Minibinder variants against lipoprotein LpqN

Target, lipoprotein LpqN: MPKYRVNIGGDGPEGWTPIPPDAASDPHALVVYVREPAAPSGRIVVRERFINWPTVDVQKYAQEDAERLNAKITRGGYISYQPVRQYGLELEFTEGDTHVKGDRLYSTTGTADGQSFMLELLFSAPSAQYDQVKPEFVSFLQNLKVVEDEG

Starting binder: SDSDAEKAALAQKNFNESMDILRKLAKKVMDNAEDAKKRKAALDEFDAAGEALNKKYFLQGQMSDLMANVMLLLVFFMRMKYGDDQ

Predicted starting complex, target first:
Amino acid sequence: MPKYRVNIGGDGPEGWTPIPPDAASDPHALVVYVREPAAPSGRIVVRERFINWPTVDVQKYAQEDAERLNAKITRGGYISYQPVRQYGLELEFTEGDTHVKGDRLYSTTGTADGQSFMLELLFSAPSAQYDQVKPEFVSFLQNLKVVEDEG
Amino acid sequence: SDSDAEKAALAQKNFNESMDILRKLAKKVMDNAEDAKKRKAALDEFDAAGEALNKKYFLQGQMSDLMANVMLLLVFFMRMKYGDDQ
């Protein structure tokens, strides 16, 4: 199975710190970026997944993911750049006592070995900070680098 | 093998060049964010570039699955953020 790694220079955007994910609670997360300063103010999760089915319904996948958060989906959109299929969500949910807004981006294609490759970029911030922080997520996306890991 | 390394290096080059093109076009979208006609035109140009790069590289086996998914996700997100209606 080929190994892929999304790497934006290893450090993330300025003002963000990469941390290892908790594999027990999120086994598909490659890395989590947390925004400084010290108060929790933003989070980006990168997930990479191989699904044992070649034609995953990306919209249903994303909606089921949002349902697990008990989230309110406030906007959604689908696009296909064949053979890549993508779905995006804007959503609101509660994390502990904090109201949170987020953007979730899902991109999938079939692989040569009959699976689906799924890339997930999951941004969230407290609702009060979301508009301030979201441009940093845009910058993160614009500066993504891909380095395939040899091991 | 040397052939596999050469293919990987070419794919990396193709991805890097594609992202440079798309970053410049994304800047045009952002620079025109307050003018709906200019924003739409820039976004349409951006989207067309993403589709053309997909055809030029990914569909020709000259970009990996991961690279194509990352490239097209940038295109998609800009369309979601700056599109007038979803």

All structures and binding outcomes here are computed predictions, not measurements.

1. Is the binder change Q12->W predicted to hurt or help binding? Result: It hurts badly, so the starting binder remains the parent sequence, the best design so far. In helix 1, Q12 hydrogen-bonds to the backbone of target V146. Tryptophan gives up that bond and lies against target Y4, V146 and V147. It touches more residues, but its bulk probably suits this spot poorly.

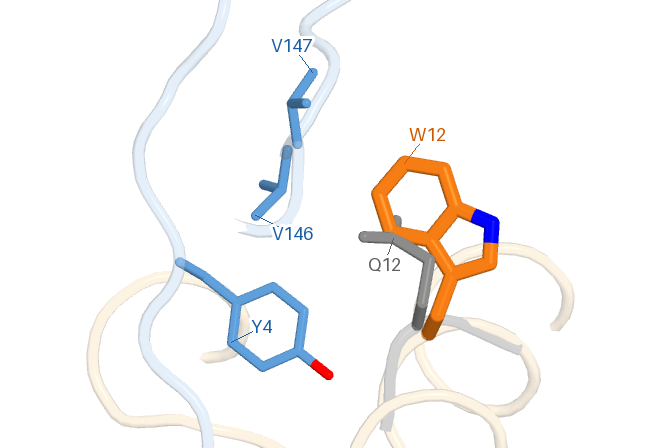
Q12->W beside target Y4, V146 and V147, with the old side chain gray, the new one orange and target residues blue. Here and below, any dashes link polar atoms that lie close in one sampled model; some don't hold up in repeat predictions, and the text doesn't count them.

2. Is L73->Y expected to enhance or reduce affinity? Result: It is expected to reduce it, and leucine stays. From helix 3, L73 meets target L105 and L121. Tyrosine keeps both contacts and adds hydrogen bonds to the target backbone at L105, Y106, S107 and L119. Burying a larger, polar-tipped side chain among leucines may cost more than those bonds return.

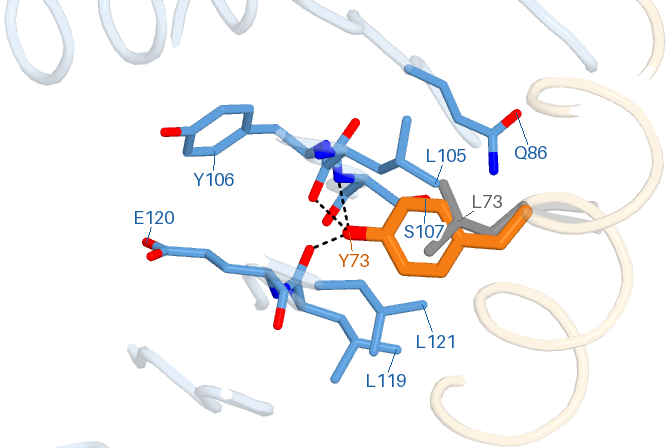
L73->Y with target L105, Y106, S107, L119 and L121.

3. Is the F77->V mutant predicted to bind worse than the parent sequence? Result: No, they are comparable, and the change is not kept. F77 in helix 3 touches target D103, L105, K134, F137, V138 and L141, whereas valine reaches only L141. A smaller hydrophobic group apparently suffices, perhaps helped by new contacts elsewhere, such as binder F76 with target L105.

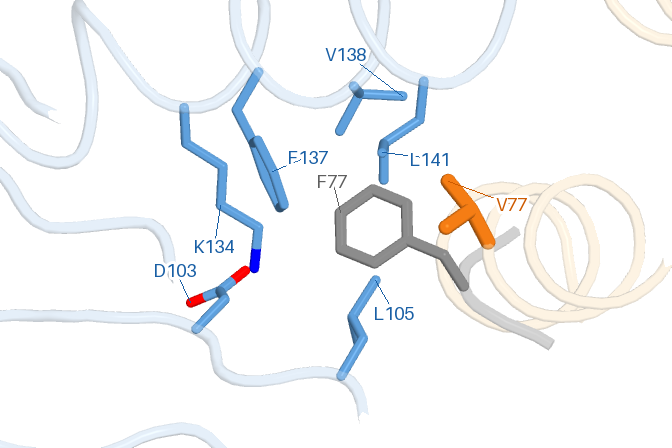
F77->V with target D103, L105, K134, F137, V138 and L141.

4. Is R23->E bad news for predicted binding? Result: Yes, very bad news, and arginine stays. R23 reaches from helix 1 to hydrogen-bond with the backbone of target Q142 and L144. Glutamate only grazes Q142, the binder shifts, and binder D47 and N69 each lose a hydrogen bond. The likely cause is that glutamate cannot donate hydrogen bonds to backbone carbonyls as arginine does.

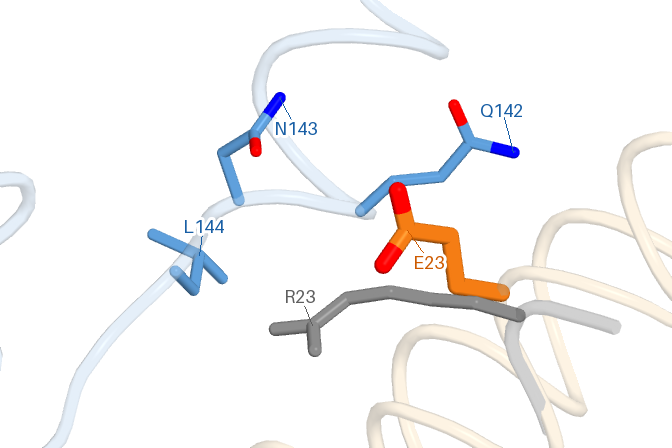
R23->E with target Q142, N143 and L144.

5. Does M80->S damage modelled binding? Result: It does not; binding is stable, and the parent sequence stands. M80, late in helix 3, touches target G88 and bonds to target R75 through its own backbone. Serine loses the G88 contact but keeps the hydrogen bond, which suggests that the methionine side chain adds little.

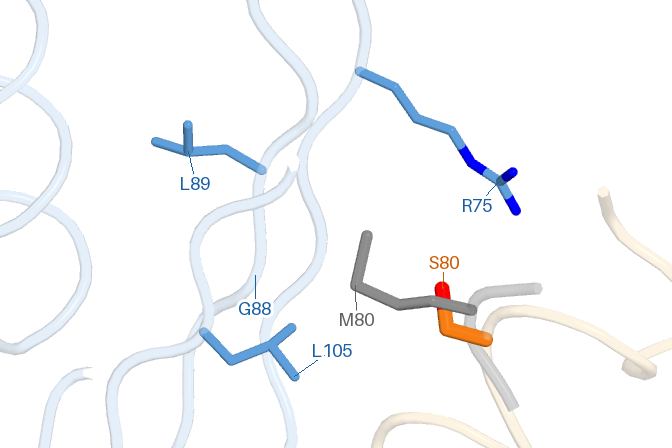
M80->S with target R75, G88, L89 and L105.

6. Is the interaction likely to be reinforced by F76->M? Result: No, it is predicted to stay much as it is, and phenylalanine remains. F76 in helix 3 covers target G77, I79, Q86, Y87 and G88. Methionine covers nearly the same surface, trading G77 for L105, so a flexible hydrophobic chain seems able to stand in for the ring.

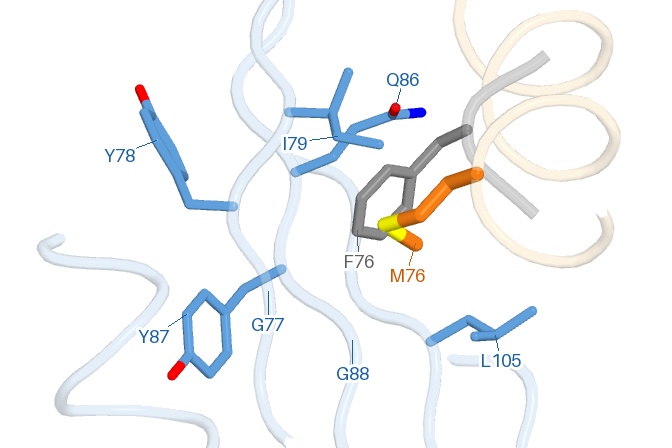
F76->M with target G77, I79, Q86, Y87, G88 and L105.

7. Does V75->F hurt or help predicted binding? Result: It hurts, and valine stays. V75 in helix 3 rests against target Y81. Phenylalanine finds no lasting partner, and the hydrogen bond from binder D47 to Y81 also disappears. The larger ring probably fails to fit where valine does and disturbs the seating of that tyrosine.

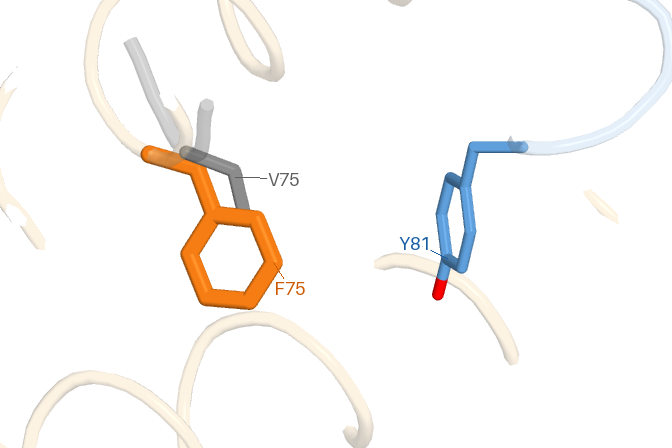
V75->F with target Y81.

8. Is N69->Q expected to raise or lower affinity? Result: It is expected to raise it, and this mutant becomes the parent sequence. N69 in helix 3 hydrogen-bonds to target S107 and the backbone of T108. Glutamine, one methylene longer, bonds to both the side chain and the backbone of S107. Binder L73 also gains contact with target Q86, and binder M30 with target V138. The extra reach may seat the helix better, outweighing the hydrogen bonds lost by binder Q12 and D47.

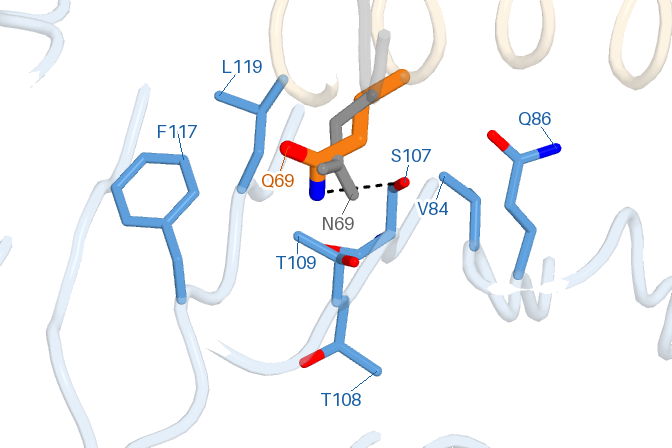
N69->Q with target V84, S107, T108, T109 and F117.

9. Is the F77->D mutant a weaker predicted binder than the parent sequence? Result: Yes, it is weaker and is dropped. Of the ring's target partners, aspartate holds on to L105 and L141, while placing its negative charge near target D103. Repulsion and the cost of burying a charge are plausible causes.

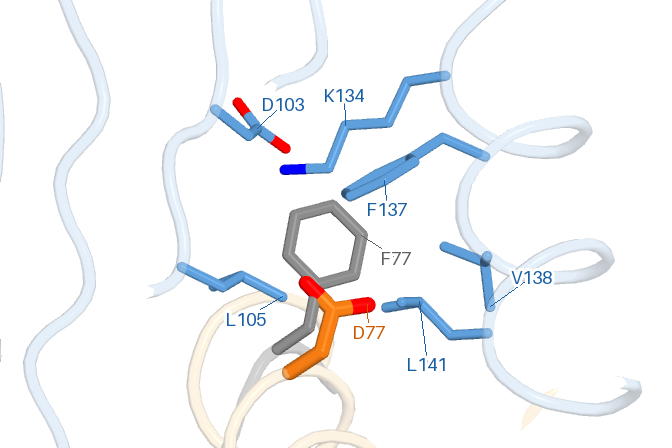
F77->D with target D103, L105 and L141.

10. Does F77->W spell trouble for modelled binding? Result: No, it is neither good nor bad, and phenylalanine stays. Tryptophan meets the same target residues, including L105, F137, V138 and L141. The pocket appears to have room for a larger uncharged ring without rewarding it.

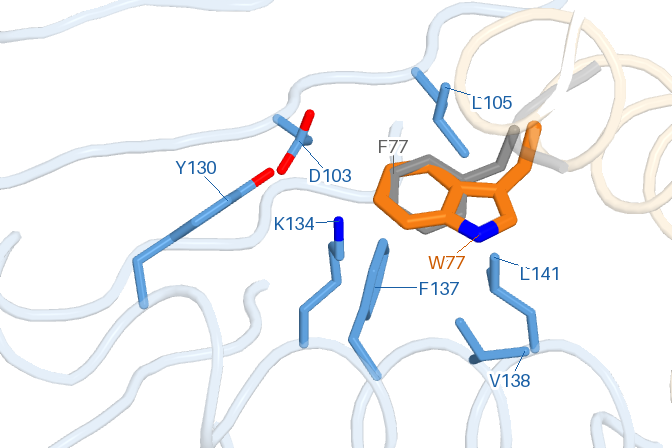
F77->W with target D103, L105, Y130, K134, F137, V138 and L141.

11. Does R79->K damage predicted binding? Result: It does not; binding improves, and the change is carried forward. In the current parent sequence, R79 of helix 3 hydrogen-bonds to target Y81. Lysine keeps the positive charge but leans on target I79. Its aliphatic stem may suit that neighbor, although arginine touches I79 in the starting binder too, so the contacts do not fully explain the gain.

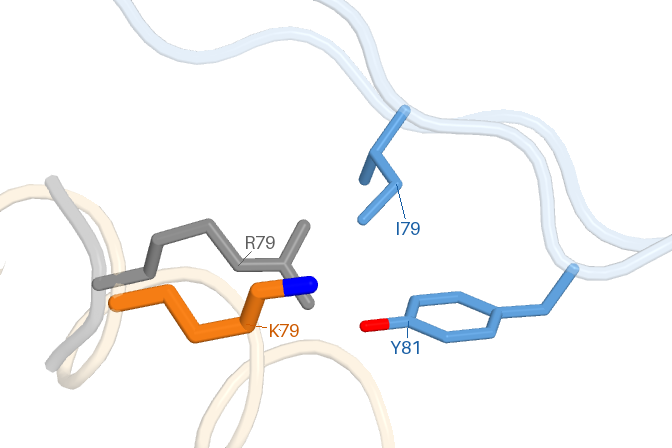
R79->K with target I79 and Y81.

12. Is F58->I likely to strengthen the interaction? Result: No, the prediction is about the same, and the change is not kept. F58 in helix 2 sits against target P83 and V84, while isoleucine merely brushes target Q82 and P83. This aromatic contact therefore seems dispensable.

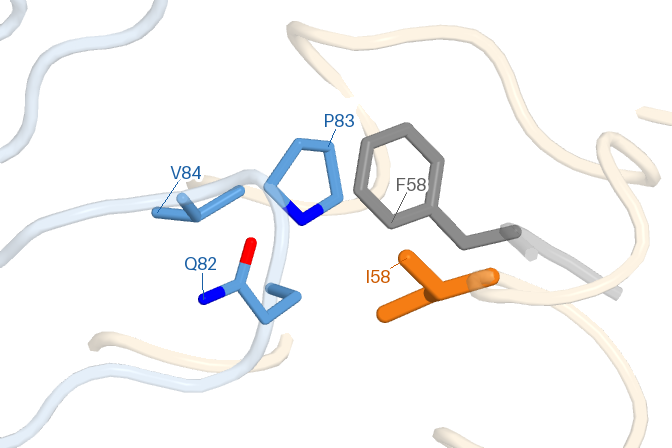
F58->I with target Q82, P83 and V84.

13. Is S64->H predicted to help or hurt binding? Result: Neither, so serine stays. S64, in the loop before helix 3, hydrogen-bonds to target E148, and histidine makes no persistent contact. The bond is probably worth little, as is common where water can compete for both partners.

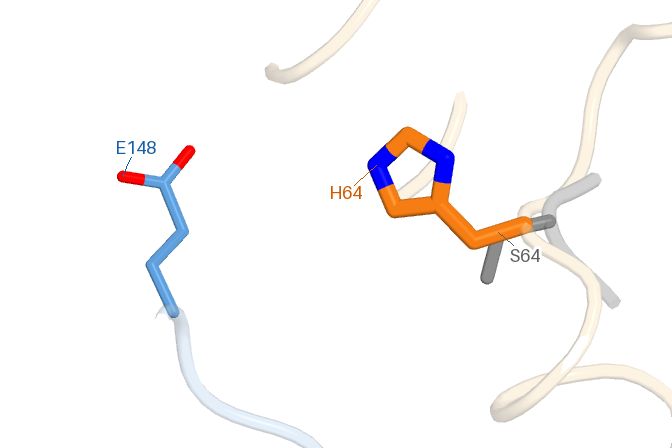
S64->H with target E148.

14. Should K27->N be expected to enhance or reduce affinity? Result: It is expected to enhance it, and the change joins the parent sequence. K27 in helix 1 has no settled target partner. Asparagine hydrogen-bonds to target Q142, and the backbone of binder R23 gains a bond to the same residue. The short amide seems to secure helix 1 there, even though binder L73 loses its backbone bond to target Q86.

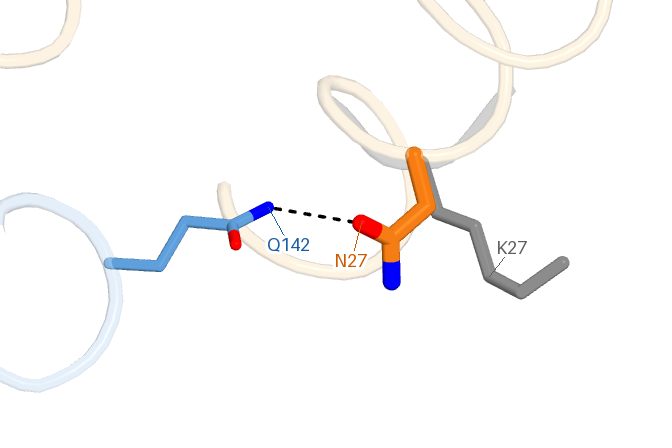
K27->N with target Q142.

15. Is the E51->R mutant predicted to bind less well than the parent sequence? Result: No, the two are comparable, and glutamate stays. E51 in helix 2 makes no regular contact with the target, whereas arginine reaches target Y81. Neither the added contact nor the reversed charge appears to matter much.

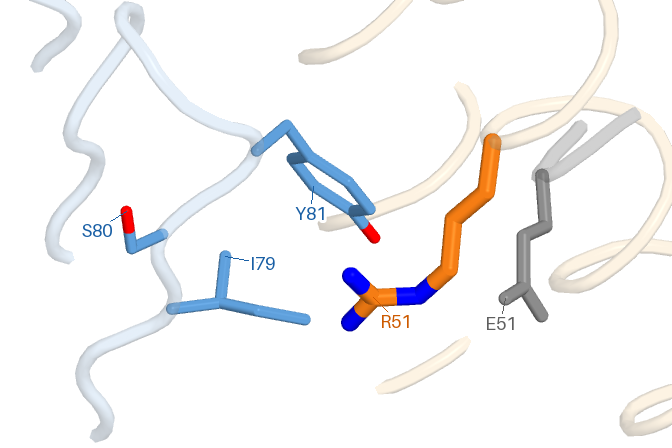
E51->R with target I79, S80 and Y81.

16. Is F77->R bad news for computed binding? Result: Yes, very bad, and the mutant is dropped. Phenylalanine fills the pocket around target L105, F137, V138 and L141. With arginine the binder cannot be placed reliably, so no new contacts can be read. Since aspartate also fares poorly while valine and tryptophan are tolerated, the pocket probably disfavors charge of either sign, despite target D103 nearby.

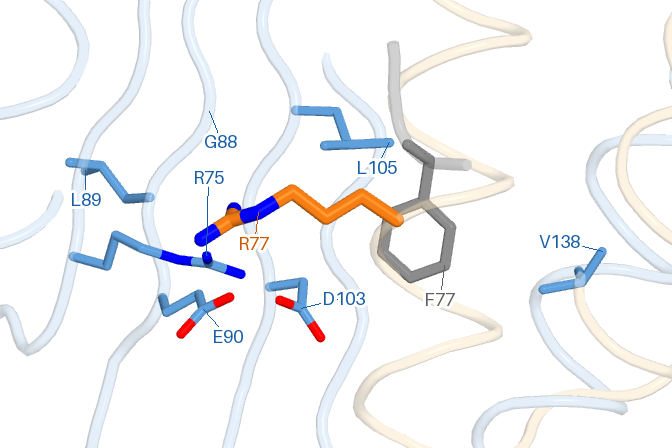
F77->R laid onto the pose of the parent sequence, with target R75, E90, D103, L105 and V138.

17. Does F76->E harm predicted binding? Result: It does; binding suffers greatly, and phenylalanine stays. The ring spans target G77, I79, Q86, Y87, G88 and L105. The glutamate mutant yields no trustworthy bound arrangement to compare. Because methionine is tolerated, the likely problem is a charge placed on a surface that favors nonpolar cover.

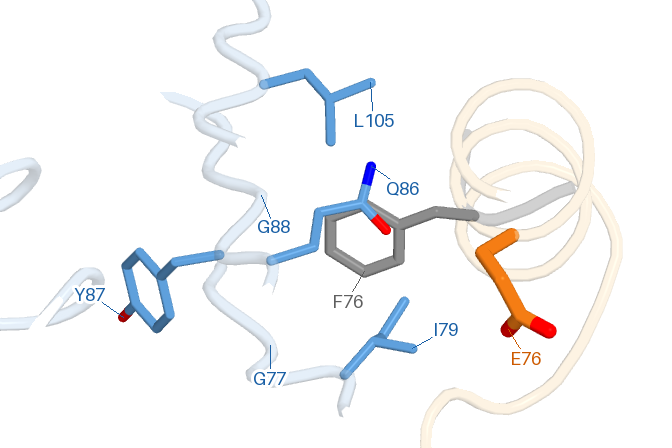
F76->E with target G77, I79, Q86, Y87, G88 and L105.

18. Is F46->L likely to reinforce the interaction? Result: No, predicted binding is left much as it is, and the change is not kept. Neither side chain at this helix 2 position stays in touch with the target. Small adjustments elsewhere seem to cancel: for example, binder D47 gains a hydrogen bond to target Y81, while binder R23 loses one to target N143.

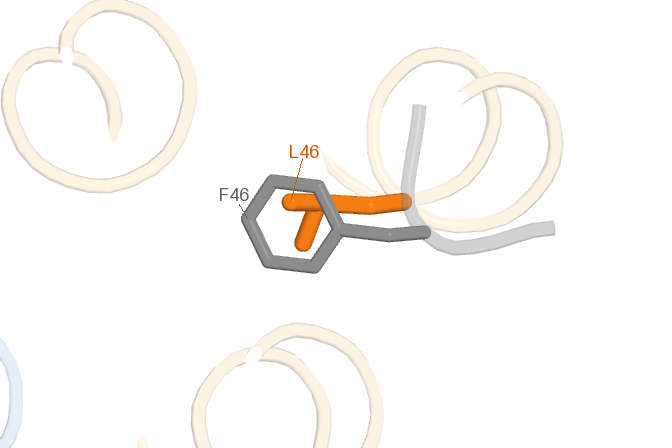
F46->L, with no target residue close enough to be drawn.

19. Does L66->Q hurt or help modelled binding? Result: Neither, and leucine stays. Near the start of helix 3, L66 touches target Y4, R5, V6, F117 and V146. Glutamine retains only Y4 and F117, which suggests that this position is less demanding than its spread of contacts implies.

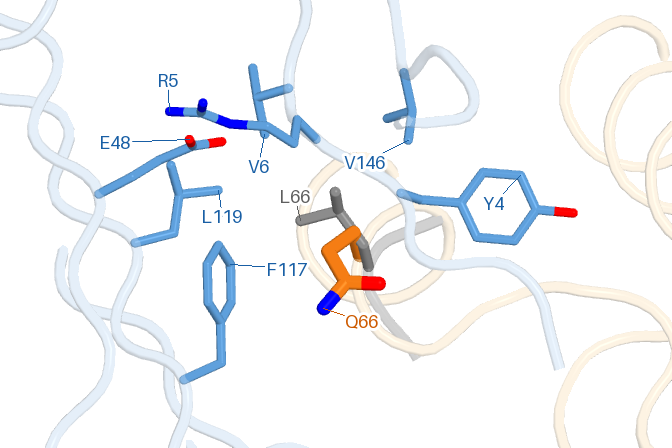
L66->Q with target Y4, R5, V6, F117 and V146.

The best design of the series carries K27->N/N69->Q/R79->K. It is predicted to bind far better than the starting binder, and its interface is modelled with confidence.

Final binder: SDSDAEKAALAQKNFNESMDILRKLANKVMDNAEDAKKRKAALDEFDAAGEALNKKYFLQGQMSDLMAQVMLLLVFFMKMKYGDDQ

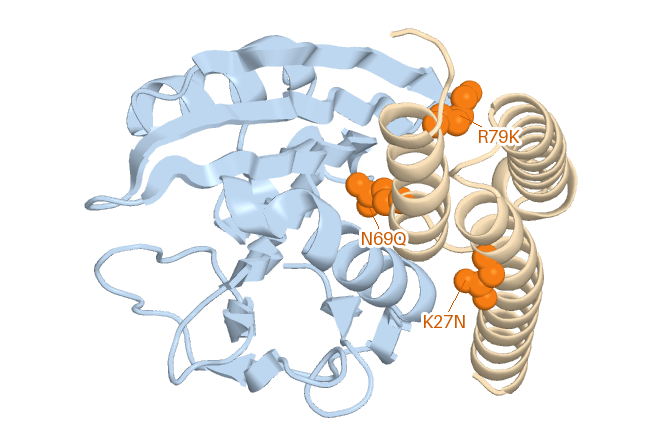
The whole final complex, with the target pale blue, the binder pale orange and the side chains that differ from the start as orange spheres.

The predictions favor a binder that lays a largely hydrophobic helix across the strands of LpqN, with well-placed polar groups alongside. On helix 3, position 76 wants a sizeable nonpolar side chain, phenylalanine or methionine, over target I79 and Q86 to G88. Position 77 accepts valine, phenylalanine or tryptophan beside target L141, so its hydrophobic character seems to matter more than its size. Leucine is preferred at 73, against target L119 and L121, and valine at 75. Glutamine at 69 supplies hydrogen bonds to target S107, and lysine does better than arginine at 79, for reasons that remain unclear.

On helix 1, the predictions favor arginine at 23 and asparagine at 27, which together hold target Q142 through hydrogen bonds. Binder positions 46, 51, 58, 64, 66 and 80 each tolerate the one substitution tried there.

The changes to avoid are charged residues at binder position 77, glutamate at 76 or 23, and bulky aromatics at 12, 73 and 75. Extra contacts alone are a poor guide: tryptophan at 12 and tyrosine at 73 both touch more of the target, yet both lower predicted binding.